Mutating a minibinder against a DUF29 protein

The target is a DUF29 domain-containing protein from Nostocales.

Target sequence: MKSLAELIIESSLLLNQIDEHPDYKALLNKGYHPDLNLGDAQTALAYLLRELDPPSIPAPKIFEIEVSHE

Starting binder sequence: MSREERKRRAERKIRRSIYEFLAERGLAGYTMNLGMIEDPDEKLAYAKMIARENGISPEEAEELERLVRELIKVAKQ

The predicted pose of the binder on its target:
């Protein structure tokens, strides 16, 4: 079973993939602009991860910027 | 609405602006990391690193830094 921290990090990575997905970008181009967005979801995950004992700042996590490619 | 609720709404508005800034440039992956950093000096340094590493123009980098400074200011209230 994956740890809670692993589940949070994986969820954040999936949200990043949604942000870059062409179908999602197409919705944005059509005017999709909700009051709650994916950034709010990321913030909720970050706050939850902060409540876990270790500062989840891993240097590796801070520099992870590769989210998608074909 | 209490003072604390107004603070949280202001913080959320600024965080959304930061997320939108990043997402528009294909950089939404940094959103989680910015949310994890509590220390103001580290958060601002990280924002500067995002701009430098991703070739963001000086004018755009100033906007990201302004938003991060505003978030830090509201969080201290």
């Amino acid at each position: 079973m994956k740890s809670l921290a692993e589940l949070i990090i994986e969820s954040s990575l999936l949200l990043n993939q949604i942000d870059e997905h062409p179908d999602y970008k197409a919705l944005l181009n059509k005017g999709y602009h909700p009051d709650l967005n994916l950034g709010d979801a990321q913030t909720a995950l970050a706050y939850l991860l902060r409540e876990l004992d270790p500062p989840s700042i891993p240097a590796p996590k801070i520099f992870e910027i590769e989210v998608s490619h074909e | 609405m209490s003072r604390e609720e107004r603070k949280r709404r202001a913080e959320r508005k600024i965080r959304r602006s930061i997320y939108e800034f990043l997402a528009e440039r294909g950089l939404a992956g940094y959103t989680m990391n910015l949310g994890m950093i509590e220390d103001p000096d580290e958060k601002l340094a990280y924002a500067k690193m995002i701009a430098r590493e991703n070739g963001i123009s000086p004018e755009e980098a100033e906007e990201l830094e302004r938003l991060v400074r505003e978030l830090i200011k509201v969080a201290k209230q």

All structures and binding effects described here are predicted by computation rather than measured.

1. The first mutant changes the binder by Y19->D and A28->N, and is a poorer predicted binder than the starting design. Originally, binder Y19 on helix 1 hydrogen bonds to target D19 and lies against target N37, L38 and G39, while binder A28 on helix 2 also touches target D19. The mutant cannot be placed reliably. A plausible cause is that aspartate removes the aromatic surface and brings a negative charge toward an acidic target residue.

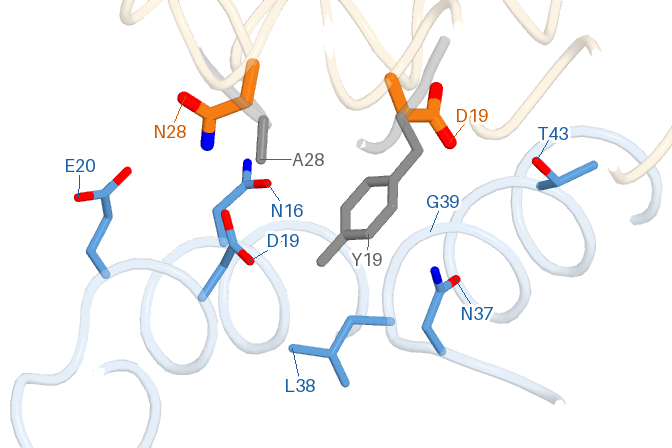
Y19->D and A28->N near target D19, N37, L38 and G39, with old side chains gray, new ones orange and target residues blue. The close-ups each come from a single predicted structure, whose polar contacts are dashed; only those that persist from model to model count as bonds in the text.

2. With T31->I, G35->A and E38->R, computed binding goes up. On helix 2, I31 keeps threonine's contact with target Q42, and A35 gains a backbone hydrogen bond to target R50. In the following loop, R38 gives up glutamate's salt bridge to target R50 and bonds to that residue's backbone, despite the like charges. The binder shifts, so that Y19 gains a hydrogen bond to target Y24 and M32 leaves target L49. Alanine may also steady the helix, but no one mutation can be credited. All three are carried forward.

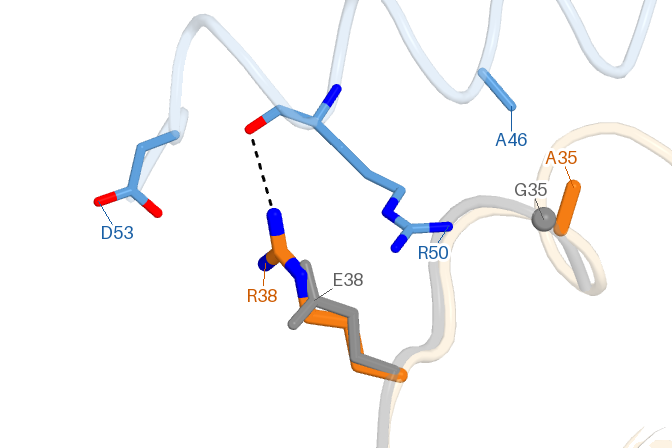
E38->R and G35->A beside target A46, R50 and D53.

3. The mutant carrying R15->Q and E20->T is expected to be a much weaker binder than the best design so far, and is set aside. Binder R15 rests on target T43, whereas E20 only grazes target H33. Losing the long, positive arginine near an acidic part of the target seems the likelier cause, although there is no dependable model of the mutant complex.

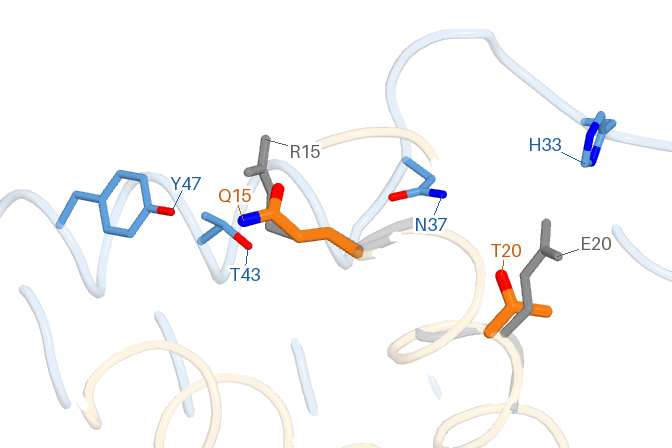
R15->Q and E20->T overlaid on the earlier complex, near target H33, T43 and Y47.

4. Together, M32->R and R38->E are predicted to impair binding severely, leaving no clear binding position. Binder M32 sits against target L45 and A46, a nonpolar patch where a charged arginine would probably be costly to bury. The return to glutamate at position 38 also removes the side chain that bonds to the backbone of target R50.

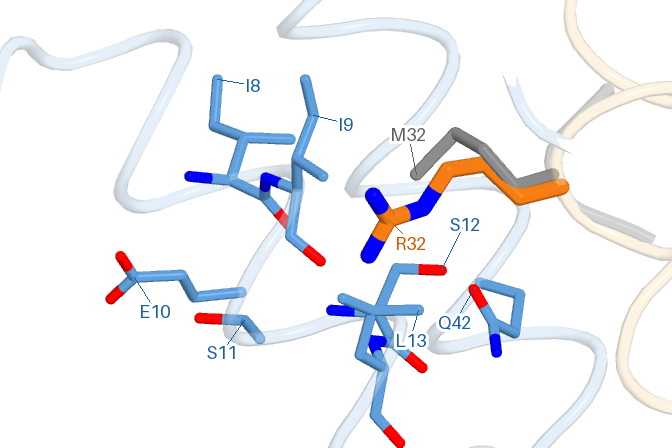
M32->R overlaid on the earlier complex, near target I8, S12 and Q42.

5. Computed binding goes down sharply with Y19->P, M36->L and R38->D. Proline cannot make tyrosine's hydrogen bonds to target D19 and Y24, and it tends to break helices, so it is the leading suspect. However, the other mutations alter side chains that touch target R50, and the mutant's placement is too uncertain to separate these effects.

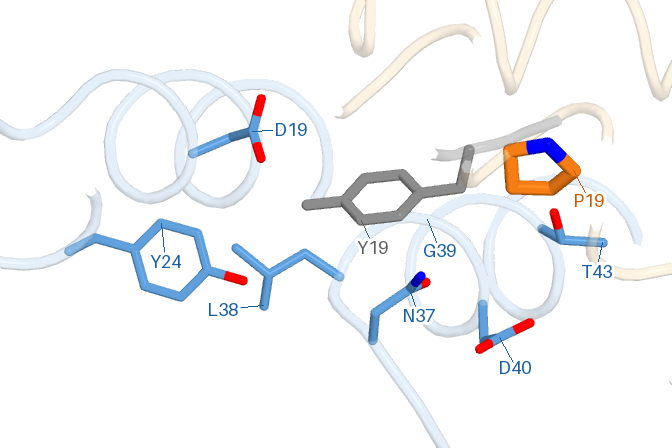
Y19->P facing target D19, Y24, N37, L38 and G39.

6. Combining R38->D, R52->Y and E53->L gives a far poorer predicted binder, with no trustworthy bound structure. On helix 3, R52 has no lasting target contact and E53 only brushes target H69. Losing the contacts of R38 with target R50 may therefore matter most, though replacing two charged residues with hydrophobic ones could also disturb the binder itself.

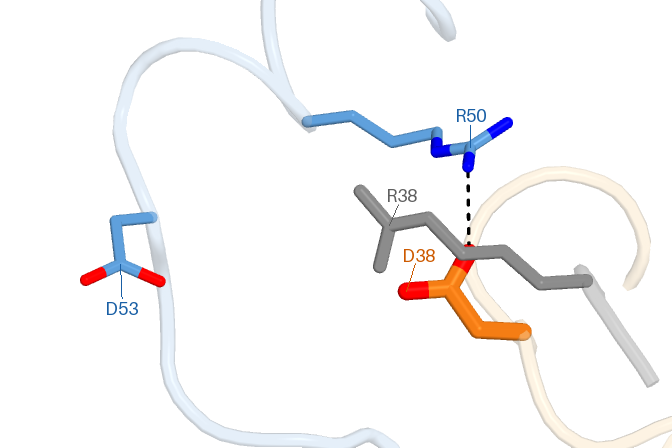
R38->D beside target R50 and D53.

7. A mutant with E20->I, G26->Y, A35->Y and R38->H is expected to be a much weaker binder. Before mutation, E20 and G26 lie at the fringe of the interface, while A35 and R38 hydrogen bond with target R50. Tyrosine might strain the loop at position 26, and histidine lacks arginine's reach, but the new contacts cannot be modelled with confidence.

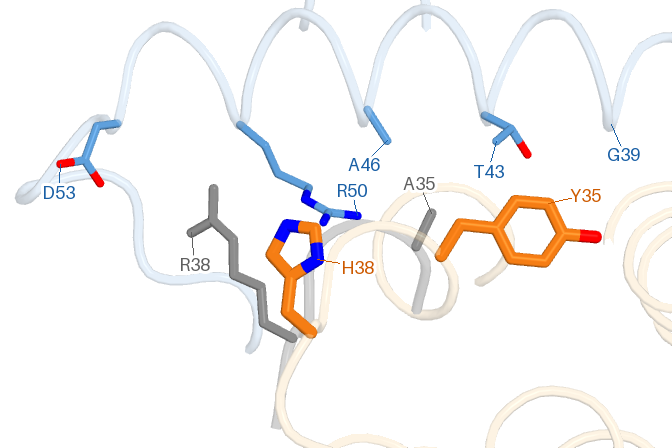
R38->H and A35->Y overlaid on the earlier complex, near target T43, A46 and R50.

8. The mutations R16->H, Y19->R, G29->K and E53->Q are predicted to impair binding greatly. Binder R16 hydrogen bonds to the backbone of target P34 and D35, and Y19 covers the adjoining stretch, target N37 to G39. No convincing complex emerges for the mutant, perhaps because helix 1 loses both holds at once. A positive charge offered to target D19 does not rescue this combination.

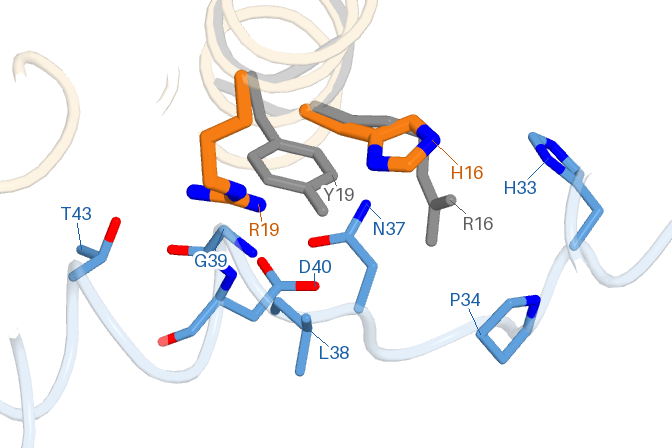
Y19->R and R16->H overlaid on the earlier complex, near target P34, N37 and D40.

9. With A23->Q and M36->L, computed binding goes up substantially. Alanine at position 23 scarcely reaches target D19, but the longer glutamine extends to target L28. L36 keeps methionine's contacts with target A46, L49 and R50, using a less flexible side chain. As the binder repositions, R12 forms a salt bridge with target D35, and R16 gains packing and a hydrogen bond with target H33. The benefit may thus come partly from a better seating of helix 1. Both mutations are kept.

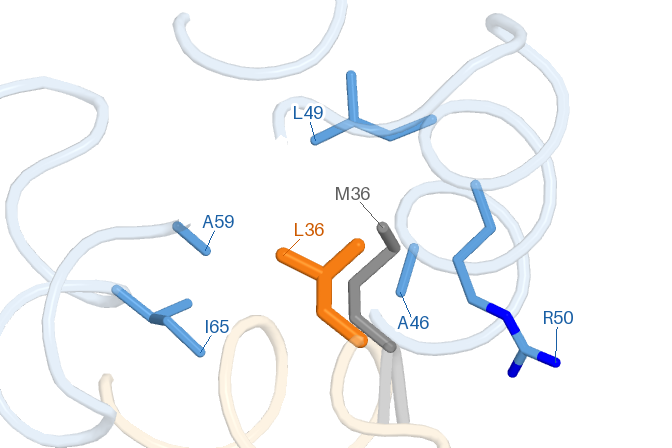
M36->L against target A46, L49 and R50.

10. Introducing R16->W and R38->E yields a much poorer predicted binder. In the best design so far, both arginines hydrogen bond to the target's backbone, R16 at target P34 and D35, and R38 at target R50. Rigid tryptophan is unlikely to reproduce that geometry, and glutamate cannot donate such bonds. This remains an inference, since the mutant's position is unresolved.

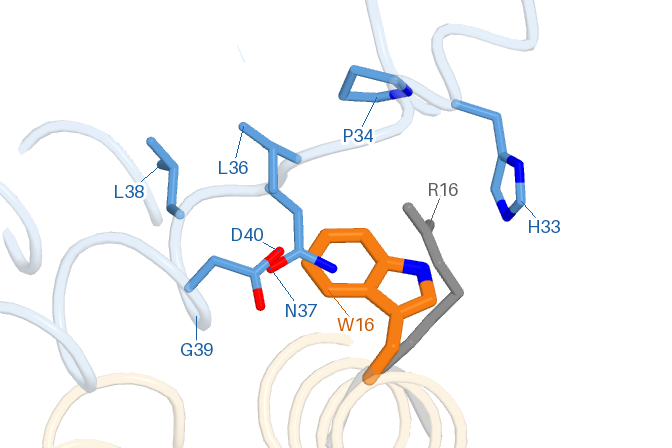
R16->W overlaid on the earlier complex, near target H33, P34 and D40.

11. The mutant bearing R16->V, M32->H and Y46->M is expected to be a far weaker binder, and cannot be positioned reliably. Valine has no polar group to replace the bonds from R16 to the target loop around H33. Histidine puts a polar ring where M32 fits among target S12, L45, A46 and L49. Either could explain the loss more readily than mutation of Y46, which makes no persistent target contact at this stage.

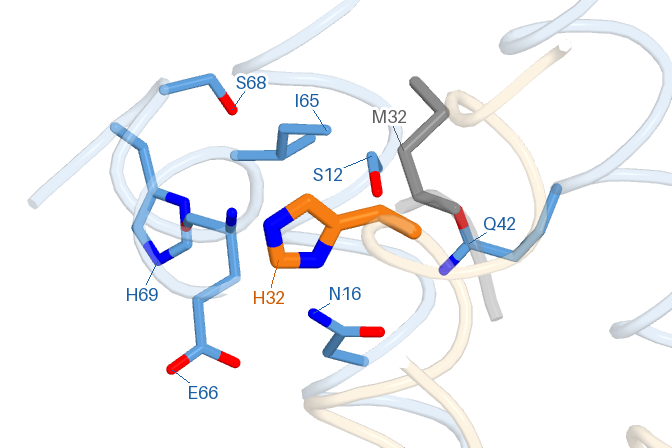
M32->H overlaid on the earlier complex, near target S12, N16 and Q42.

12. Computed binding goes down with A35->Y and M49->Y. Binder Y35 retains the backbone hydrogen bond to target R50 and adds contact with target T43, but the binder moves and M32 loses touch with target S12. Binder position 49 has no steady target contact in either form. The larger ring at position 35 may gain its local contact at the expense of the overall fit.

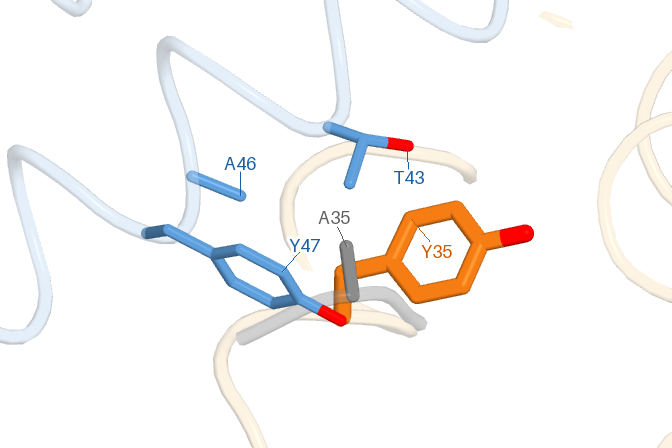
A35->Y beside target T43, A46 and Y47.

13. The set E20->Y, A28->S, K73->R and K76->S is predicted to improve binding. Y20 packs against target H33, replacing glutamate's hydrogen bond, and R16 switches from the side chain of that histidine to its backbone. S28 touches target D19 as alanine does, and the helix 4 positions, 73 and 76, make no sustained target contact. The meeting of aromatic rings is an attractive explanation, although it is not tested alone. All four mutations are carried forward.

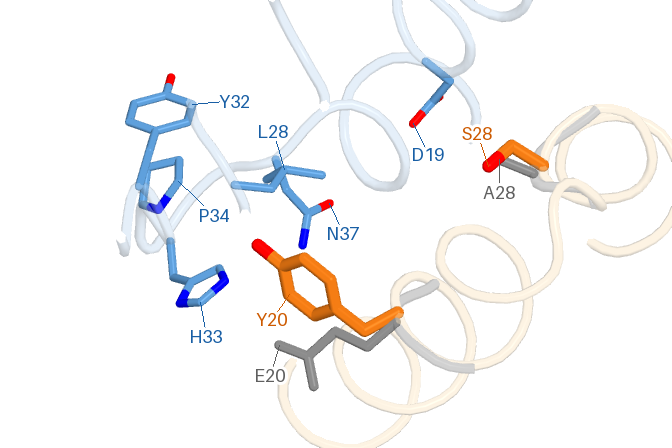
E20->Y and A28->S near target D19, Y32 and H33.

14. With A10->V, L22->F, Q23->G and N33->E, the mutant is a much poorer predicted binder, and its bound arrangement is uncertain. Glycine removes the Q23 side chain, which meets target L28 and bonds to the backbone of target D19, and it may loosen helix 1. Glutamate adds charge where N33 touches target F63. Binder A10 and L22 lack stable target contacts, so any effect there is probably indirect.

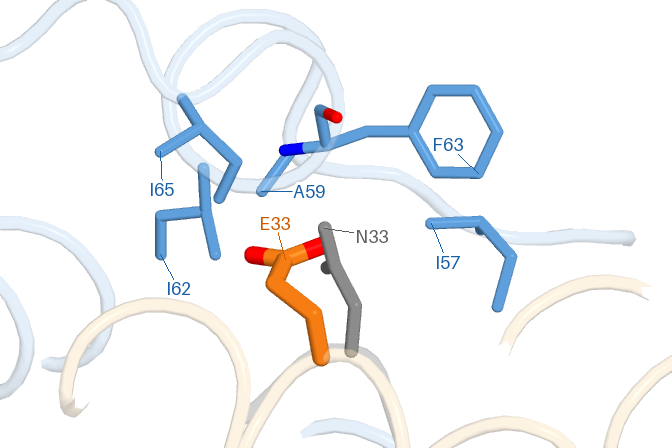
N33->E overlaid on the earlier complex, near target A59, I62 and F63.

15. The mutant with S28->N, G29->L, M32->L and N33->H is expected to be a weaker binder. N28 gains hydrogen bonds to target N16, L29 reaches target P60, and position 33 exchanges target F63 for target A59. Against this, L32 misses target L49, and binder K43 approaches the similarly charged target R50. The contacts do not fully explain the result, since mutant 2 also loses the target L49 contact yet fares better.

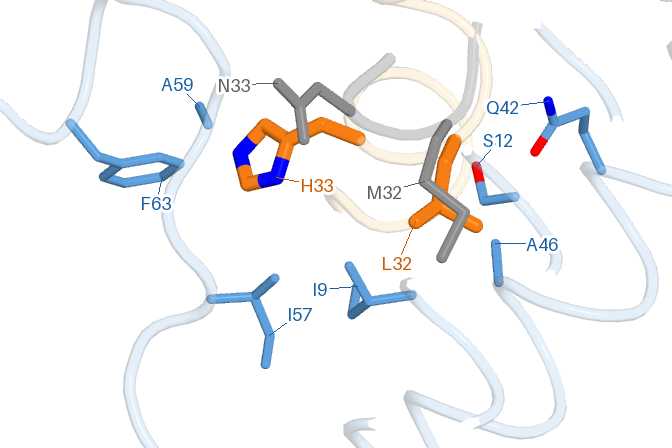
M32->L and N33->H among target S12, A46, A59 and F63.

16. Computed binding goes down steeply with Y20->Q, Q23->S, G29->L and N33->Q. Q20 no longer contacts target H33, and S23 hydrogen bonds to target D19 but falls short of target L28. L29 only skims target N16, while Q33 engages target A59 and I62. The binder shifts, and R16 takes over the salt bridge to target D40 from R15, abandoning the backbone of target H33 and P34. The new bonds apparently cannot offset a looser grip on this target loop.

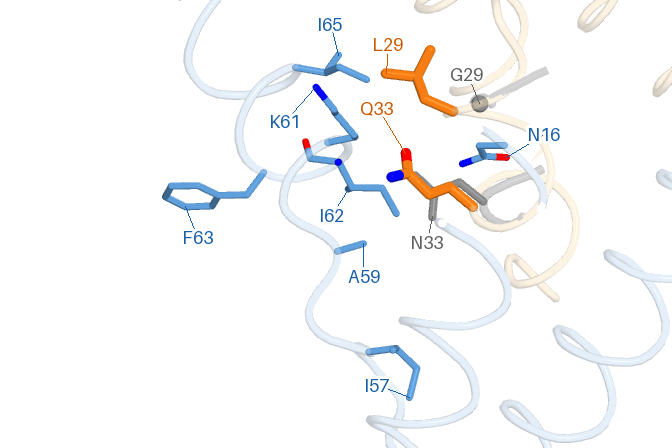
N33->Q and G29->L near target N16, A59 and I62.

17. Making R15->H, R16->L, M32->I and L36->Y is predicted to impair binding. Helix 1 loses its salt bridge to target D40, its bonds to the backbone of target H33 and P34, and the packing of Y20. On helix 2, I32 no longer reaches target L45 or L49, and Y36 gives up target A46 and I57. New backbone hydrogen bonds from Y36 and I37 to target R50 seem insufficient compensation, and binder K43 again nears that positive residue.

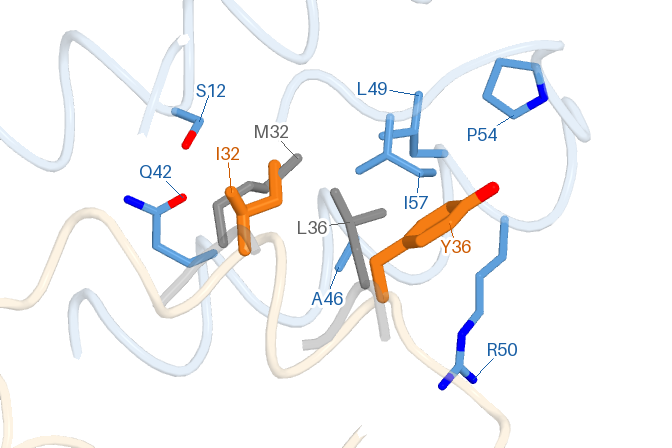
L36->Y and M32->I facing target S12, A46, L49 and R50.

18. The combination M32->G, N33->Q and R38->D makes a far poorer predicted binder. Glycine vacates the hydrophobic patch that methionine fills, and Q33 meets target P60. In the shifted complex, R16 loses its bonds to the target loop and S28 leaves target D19. D38 does form a salt bridge with target R50, and L36 gains contact with target Y47, but these probably count for less than the missing methionine.

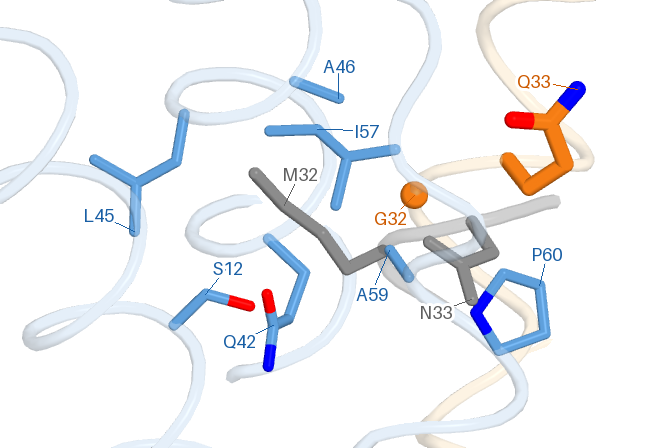
M32->G and N33->Q near target S12, L45, A46 and P60.

19. The mutant with G29->F and L64->F is expected to be a stronger binder. Glycine at position 29 hardly contacts target N16, whereas phenylalanine lies against both target N16 and K61. A flat ring can pack well against an amide or the hydrocarbon part of lysine. Binder position 64 has no regular target contact before or after, so F29 is the likelier contributor, though an effect on the binder's fold is possible. Both mutations are kept.

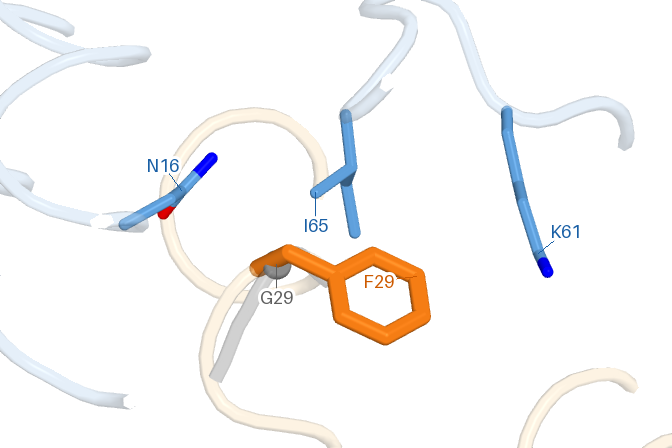
G29->F beside target N16, K61 and I65.

Mutant 19 is the best design overall, with a confidently modelled interface and far better predicted binding than the start. It accumulates E20->Y, A23->Q, A28->S, G29->F, T31->I, G35->A, M36->L, E38->R, L64->F, K73->R and K76->S.

Final binder sequence: MSREERKRRAERKIRRSIYYFLQERGLSFYIMNLALIRDPDEKLAYAKMIARENGISPEEAEEFERLVRELIRVASQ

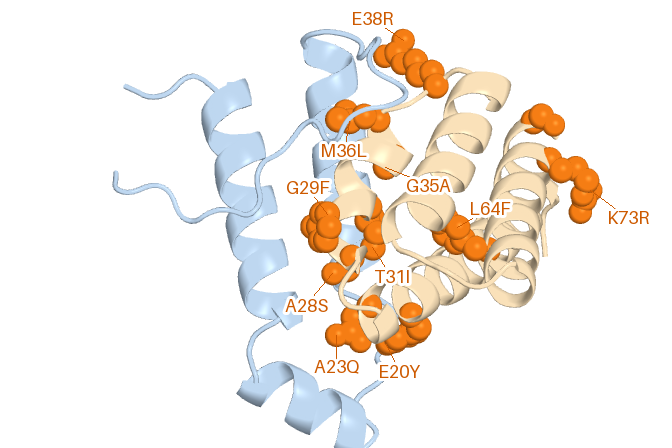
The final complex, with the target pale blue, the binder pale orange and side chains that differ from the start as orange spheres.

On binder helix 1, the predictions favor long hydrogen bond donors and aromatic rings. R12 and R15 pair with target D35 and D40, and R16 holds the backbone of target H33 and P34. Y19 hydrogen bonds to target D19 and Y24 while covering target N37 to G39. Y20 rests on target H33, and Q23 reaches target L28.

On helix 2, they favor mainly nonpolar side chains of fitting size: methionine at 32 for target S12, L45, A46 and L49, leucine at 36 beside it, isoleucine at 31 against target Q42, and phenylalanine at 29 against target N16 and K61. Small residues suit positions 28 and 35, and arginine at loop position 38 bonds to the backbone of target R50.

The predictions disfavor mutants that replace binder R15, R16 or Y19, shorten Q23, or make position 32 polar, branched or tiny. They also disfavor every mutant that returns an acid to position 38, however inviting a salt bridge with target R50 looks. Because the mutations all come in groups, these preferences are best supported where they recur, at binder positions 16, 19, 32 and 38.